Target: molybdopterin synthase sulfur carrier subunit, from unclassified Euryarchaeota.

Target sequence: MRVTVRLMGPYKRAAGIDGDVALDVREPTLGGVLEALAERFPEAGRKLRRSRGKIDPAVWVVLNDAVLRGATPAHAVKDGDRIAFVPIVGGGLR

Starting nanobody (VHH), numbered sequentially along the chain: QVQLQESGGGLVQAGGSLRLSCAASEHTFGIDVVGWFRQAPGKEREFVAAILLRYDFTYYADSVKGRFTISRDNAKRTQYLQMSSLKPEDTAVYYCAAARRAGDFLDADNVDYWGQGTQVTVSS

The two are predicted to dock like this:
């Protein structure tokens, strides 16, 4: 299936892209999206994930314009979904 | 120092529309996020919509997605909440909110500046 991903700030810079990116995702979950991102953009993928496959808590997942509270890798996604990974600068000074 | 002033609240029939405005009085140094929260009687104040100014990126609570639109006039330091297809469940005091670059704007504890609130009442 195919989704559109928007990266911002340090993740956009790590991926070296200027806009949205379309990804082919095998597993229809946020975890599958993160795997596809890490395959194509390894540095951005590393920055978005923490140990045990969890999404970095300093990043919000916005699915089709709505923030997913408590987003997990198991959260389902569908073909044509739009996902933004939004950096929330809470703990680091930068 | 920074004061936020809401306007545009009122009584409206279900299915109707309202546009809320929020103007900053003066200097808003270091503000990185602006948005709206609401509080219904007997409930906690909850997030509605926001704009991350650095990225010009808008986001919404799931309960208002597709019905509400936040926008901003950068030159006037004014943000707007266009509310459409209003439901009785949208009845609340709506608060304009702003925060510096620290914290999670979904959490009311991370808001640095609040408006006084404007009542929106949606009748059946």
């Amino acid at each position: 299936m195919r989704v559109t991903v928007r990266l911002m700030g340090p993740y956009k810079r790590a991926a070296g892209i200027d806009g949205d990116v379309a990804l082919d995702v095998r597993e229809p979950t946020l975890g599958g999206v993160l795997e596809a991102l890490a395959e194509r953009f390894p540095e951005a993928g590393r920055k978005l994930r923490r140990s045990r496959g969890k999404i970095d808590p300093a990043v919000w997942v916005v699915l089709n314009d709505a923030v997913l509270r408590g987003a997990t890798p198991a959260h389902a996604v569908k073909d044509g979904d739009r996902i933004a990974f939004v950096p929330i600068v809470g703990g680091g000074l930068r | 120092q920074v004061q936020l002033q809401e306007s545009g609240g009122g009584l409206v029939q279900a299915g109707g529309s309202l546009r809320l405005s929020c103007a900053a009085s003066e200097h808003t140094f270091g503000i990185d996020v602006v948005g709206w929260f609401r509080q219904a009687p007997g409930k906690e104040r909850e997030f509605v919509a926001a704009i991350l100014l650095r990225y010009d990126f808008t986001y919404y609570a799931d309960s208002v997605k597709g019905r509400f639109t936040i926008s901003r006039d950068n030159a006037k330091r004014t943000q707007y909440l266009q509310m459409s297809s209003l439901k009785p469940e949208d009845t609340a005091v709506y608060y304009c909110a702003a925060a510096r670059r620290a914290g999670d704007f979904l959490d009311a504890d991370n808001v640095d500046y609040w408006g006084q609130g404007t009542q929106v009442t949606v009748s059946s």

All structures and effects described here came from computational prediction, and binding was never measured.

## Trial 1: Y55V

Y55, in the binder's CDR2, lay against target M8 and P87. Replacing it with valine was predicted to weaken binding. The variant could not be placed reliably on the target, perhaps because a short, branched side chain did not reach these two nonpolar residues. The starting design was kept.

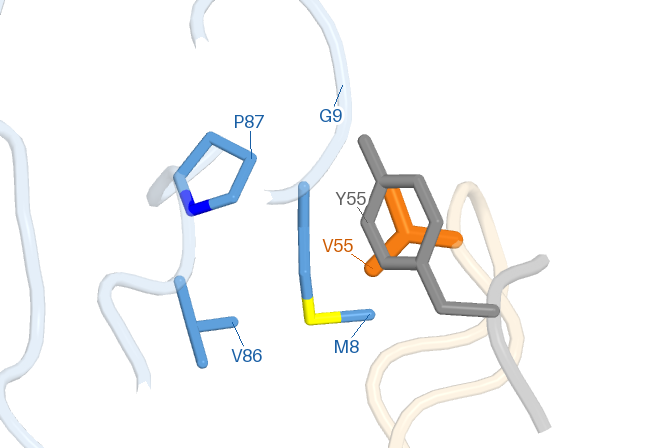
Y55V near target M8, G9, V86 and P87, with the old side chain gray, the new one orange and target residues blue. Each close-up shows one of several predicted models, with close polar atoms joined by dashes; the text follows the consensus of the predictions, so the two can differ.

## Trial 2: Y59R and F105Q

Binder Y59, in CDR2, rested on target W60 and V67, while F105, in CDR3, only grazed W60. The predicted effect of the pair was negative, and the binding geometry became uncertain. Both mutations put polar groups beside a hydrophobic surface, so either could have been responsible.

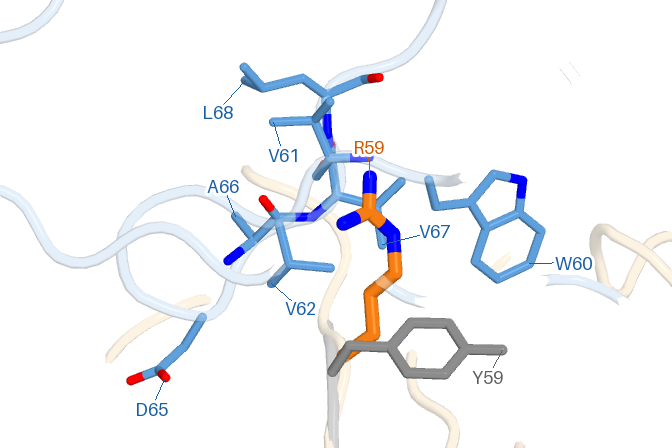
Y59R, overlaid on the earlier design's pose, near target W60, V62, D65 and V67.

## Trial 3: F57G and Y59I

The binder's F57, in CDR2, covered M8, V62, A84 and V86 on the target's strands, and Y59 contacted target W60 and V67. Together the mutations were predicted to be deleterious. No dependable complex emerged. Glycine probably left the hydrophobic patch uncovered, although isoleucine may also have fitted poorly.

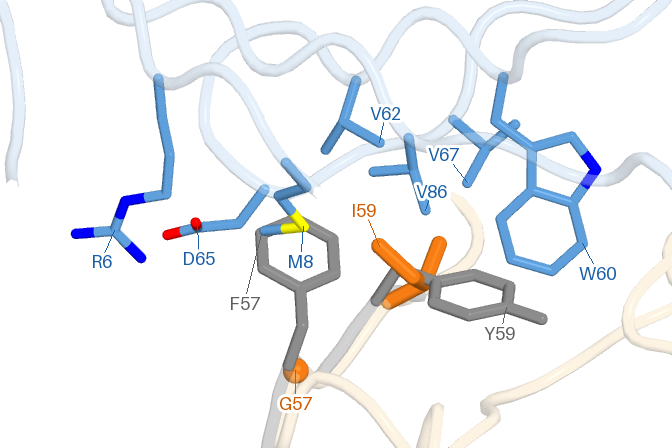
F57G and Y59I near target M8, W60, V62, V67 and V86.

## Trial 4: R101G and L106P

In the binder's CDR3, R101 brushed target V89, and L106 sat against target W60, V67 and R69. This combination was predicted to weaken binding and gave no clear pose. Proline restricts the backbone and has less reach than leucine, which may have disturbed the loop, but the trial did not separate the two mutations.

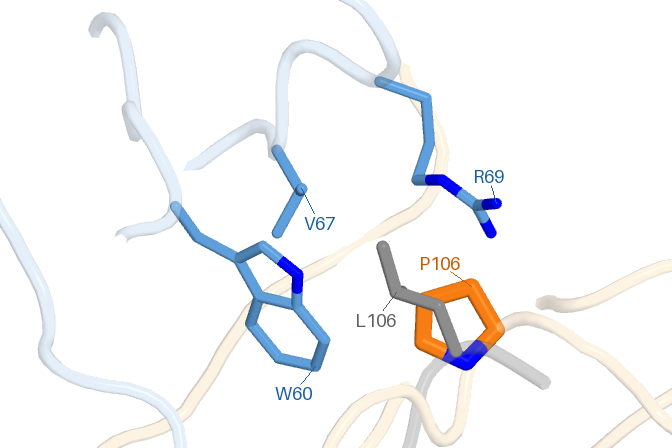
L106P near target W60, V67 and R69.

## Trial 5: Y55R and G103V

Binder Y55 contacted target M8 and P87, and G103, in CDR3, made marginal contact with target I88. The predicted effect was negative. With the variant's placement unresolved, the cause was open: arginine brought a charge to a nonpolar spot, and valine added bulk where the loop had no side chain.

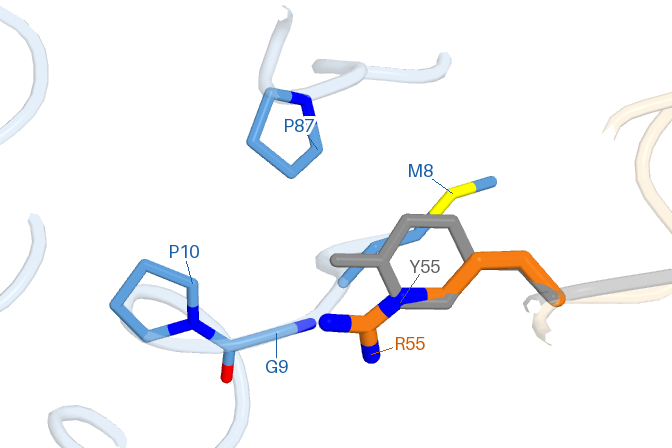
Y55R, overlaid on the earlier design's pose, near target M8, G9, P10 and P87.

## Trial 6: A102R

A102, in the binder's CDR3, had no persistent contact with the target. Arginine here was predicted to be deleterious, and the complex was no longer modelled with confidence. The contacts did not explain this result.

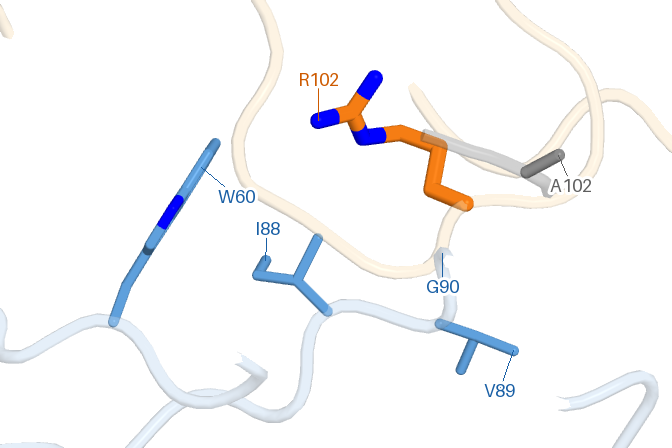
A102R, overlaid on the earlier design's pose, near target W60, I88, V89 and G90.

## Trial 7: Y55F and Y59R

These mutations replaced the binder tyrosines lying on target M8 and P87 (Y55) and on target W60 and V67 (Y59). The pair was predicted to weaken binding, and no reliable pose was found. Y55F removed only a hydroxyl, so the charge introduced by Y59R, shared with trial 2, was the likelier cause, though it was never tested alone.

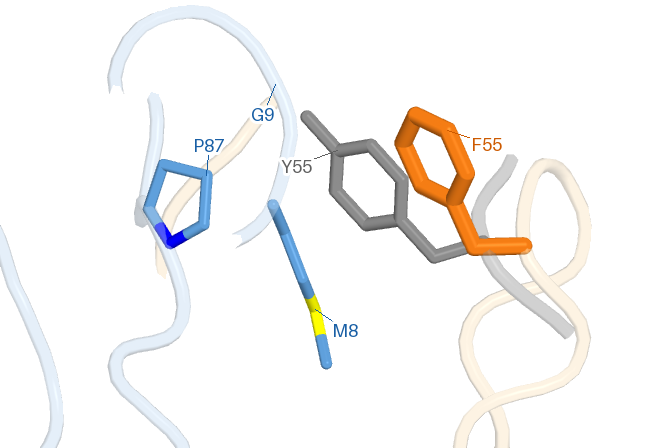
Y55F, overlaid on the earlier design's pose, near target M8, G9 and P87.

## Trial 8: Y59M

Binder Y59, which contacted target W60 and V67, was changed to methionine. The predicted effect was strongly positive. M59 kept both contacts and also reached target V62, while the binder's framework residue F47 came to rest on V67. A flexible, unbranched, nonpolar chain probably settled into this hydrophobic surface better than a rigid ring. This became the best design so far.

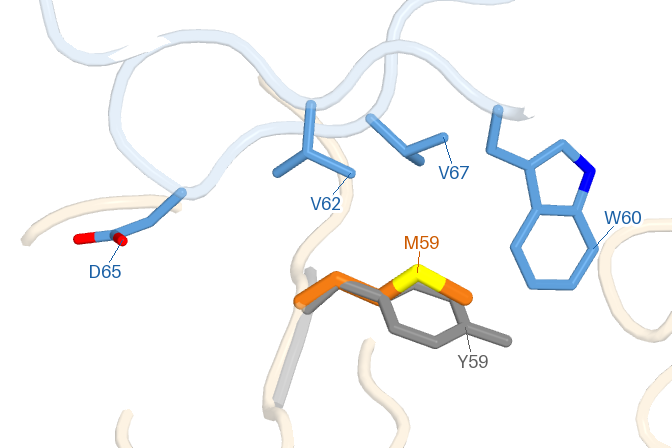
Y59M near target W60, V62, D65 and V67.

## Trial 9: D104G and L106F

In the best design so far, CDR3 residue D104 lightly touched target W60 and I88. Binder L106 lay against target W60, V67 and R69, with a backbone hydrogen bond to R69. The double mutation was predicted to be strongly deleterious and left the pose undefined. Phenylalanine may have been too bulky for the leucine's site, or glycine may have loosened the loop.

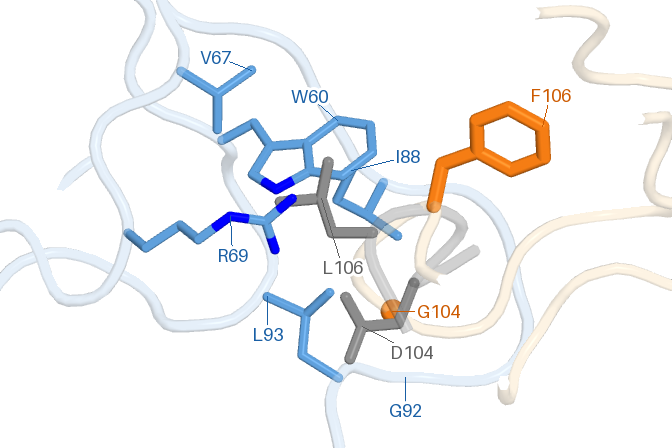
D104G and L106F near target W60, V67, R69 and I88.

## Trial 10: R101G

The binder's R101 made only glancing contact with target V89 and G90. On its own, R101G was predicted to strengthen binding. G101 formed backbone-to-backbone hydrogen bonds with target G90 and G91, and binder D104 gained a hydrogen bond to target W60. Losing the side chain probably let the two backbones approach each other.

The mutation joined Y59M in the best design so far. In hindsight it pointed to L106P as the problem in trial 4, although that trial used a different background.

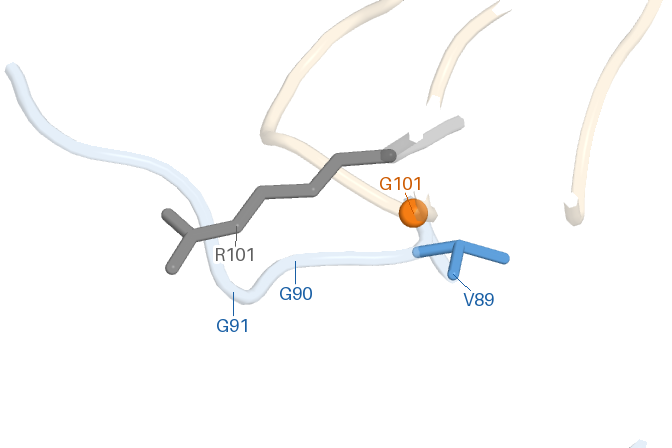
R101G near target V89, G90 and G91.

## Trial 11: M59Y and G101S

Binder M59 contacted target W60, V62 and V67, and G101 was hydrogen-bonded to the backbone of target G90 and G91. Mutating both had a large negative predicted effect.

Y59 no longer reached V62, and S101 merely skimmed V89 and G90, without the backbone bonds. The binder also lost the contacts of F47 with target V67, L52 with target W60 and K65 with target A66. A new salt bridge from binder D104 to target R69 did not compensate. Both larger side chains may have hindered a close fit, but their shares could not be separated.

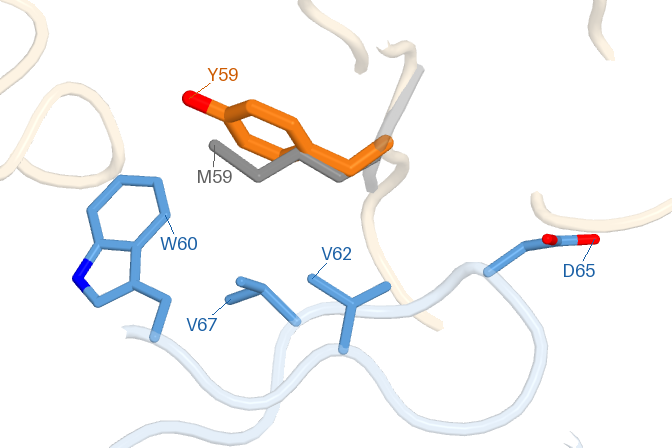
M59Y near target W60, V62, D65 and V67.

## Trial 12: F57V

Binder F57 spanned target M8, V62, A84 and V86. Valine in its place was predicted to weaken binding greatly. V57 retained only the M8 contact, and a new hydrogen bond from binder K65 to the backbone of target N64 did not offset the loss. The patch apparently needed a large side chain as well as a hydrophobic one.

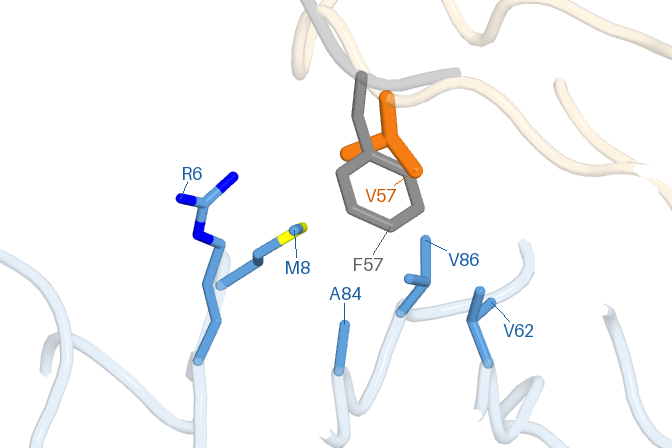
F57V near target R6, M8, V62, A84 and V86.

## Trial 13: Y55L and A102R

Binder Y55 now lay against target M8, G9 and P87, while A102 just reached target V89 and G90. The two mutations together were predicted to be beneficial, and both were carried into the best design so far.

L55 kept the M8 and P87 contacts, and R102 had no lasting partner on the target. Leucine may have supplied the nonpolar reach that valine lacked in trial 1. However, Y55L was not tested alone, and A102R had been tested alone only in the starting design, so neither could be given the credit.

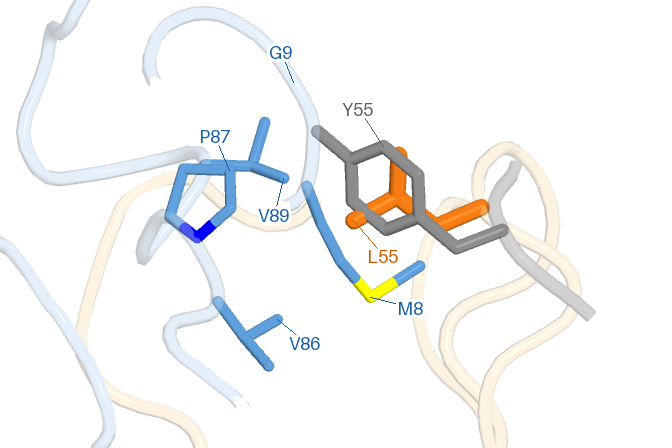
Y55L near target M8, G9, V86, P87 and V89.

## Trial 14: M59Y

Binder M59, in contact with target W60, V62 and V67, was returned to tyrosine with no other change. The predicted effect was strongly negative, and the variant had no well-defined position on the target. This mirrored trial 8 and supported the inference that methionine fitted the site better. It also suggested that M59Y could account for much of the loss in trial 11.

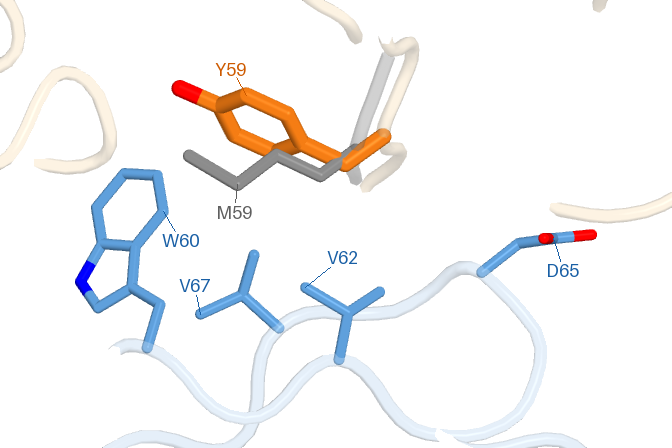
M59Y near target W60, V62, D65 and V67.

## Trial 15: F57S

Serine replaced the binder phenylalanine covering target M8, V62, A84 and V86. The mutation was predicted to be highly deleterious, with no trustworthy pose. A small polar residue presumably left the patch exposed, consistent with the glycine and valine variants.

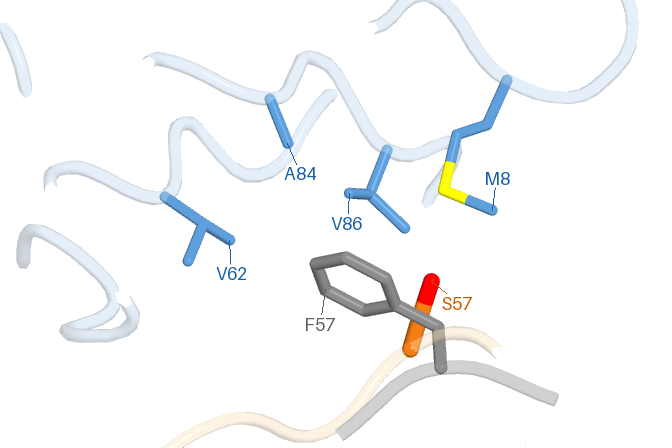
F57S, overlaid on the earlier design's pose, near target M8, V62, A84 and V86.

## Trial 16: L106D

Binder L106 nestled against target W60, V67 and R69, and its backbone hydrogen-bonded to R69. Aspartate was predicted to weaken binding severely. The complex could not be modelled reliably. Although R69 offered a positive charge nearby, losing nonpolar contact and placing a carboxylate beside W60 and V67 probably cost more than any attraction returned.

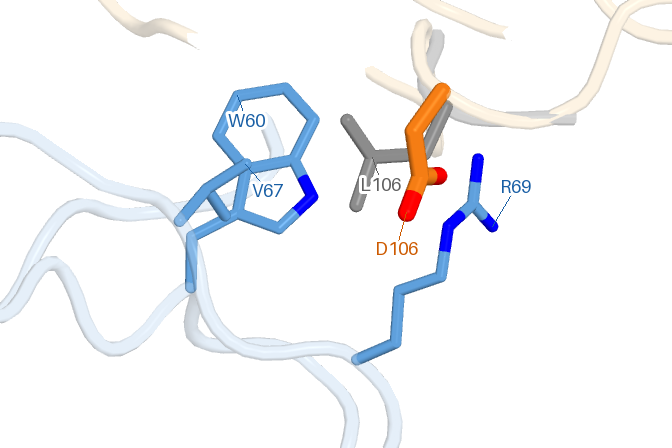
L106D, overlaid on the earlier design's pose, near target W60, V67 and R69.

## Final design and target preferences

The best design overall came from trial 13 and carried Y55L, Y59M, R101G and A102R. Its interface was modelled with confidence, and it was predicted to bind far better than the starting design.

Final sequence: QVQLQESGGGLVQAGGSLRLSCAASEHTFGIDVVGWFRQAPGKEREFVAAILLRLDFTMYADSVKGRFTISRDNAKRTQYLQMSSLKPEDTAVYYCAAARGRGDFLDADNVDYWGQGTQVTVSS

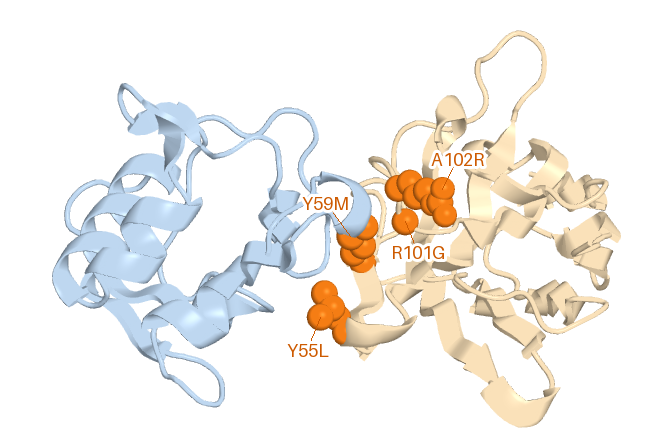
The whole final complex, with the target pale blue, the binder pale orange and side chains that differ from the start as orange spheres.

The predictions favored close hydrophobic coverage of the target's strands. In CDR2, this meant a large ring at binder position 57, over target M8, V62, A84 and V86, and flexible methionine at 59, over target W60, V62 and V67. Leucine at 55 covered target M8 and P87, though its own contribution was not isolated.

In CDR3, the predictions favored leucine at 106, against target W60, V67 and R69, and glycine at 101, which bonded to the backbone of target G90. Binder L52, D104 and F105 also surrounded target W60, with D104 hydrogen-bonded to it. The framework supported these contacts: binder Y60 made backbone hydrogen bonds with target D65 and V67, F47 rested on V67, and binder D62 and K65 met target A66.

Single mutations argued against valine at 55, small residues at 57, tyrosine at 59, arginine at 101 and aspartate at 106. Arginine at 55 or 59, isoleucine at 59, and proline or phenylalanine at 106 appeared only in disfavored pairs, so the evidence against them was weaker. New polar contacts at the edge did not rescue the predicted binding of designs that lost central hydrophobic contacts.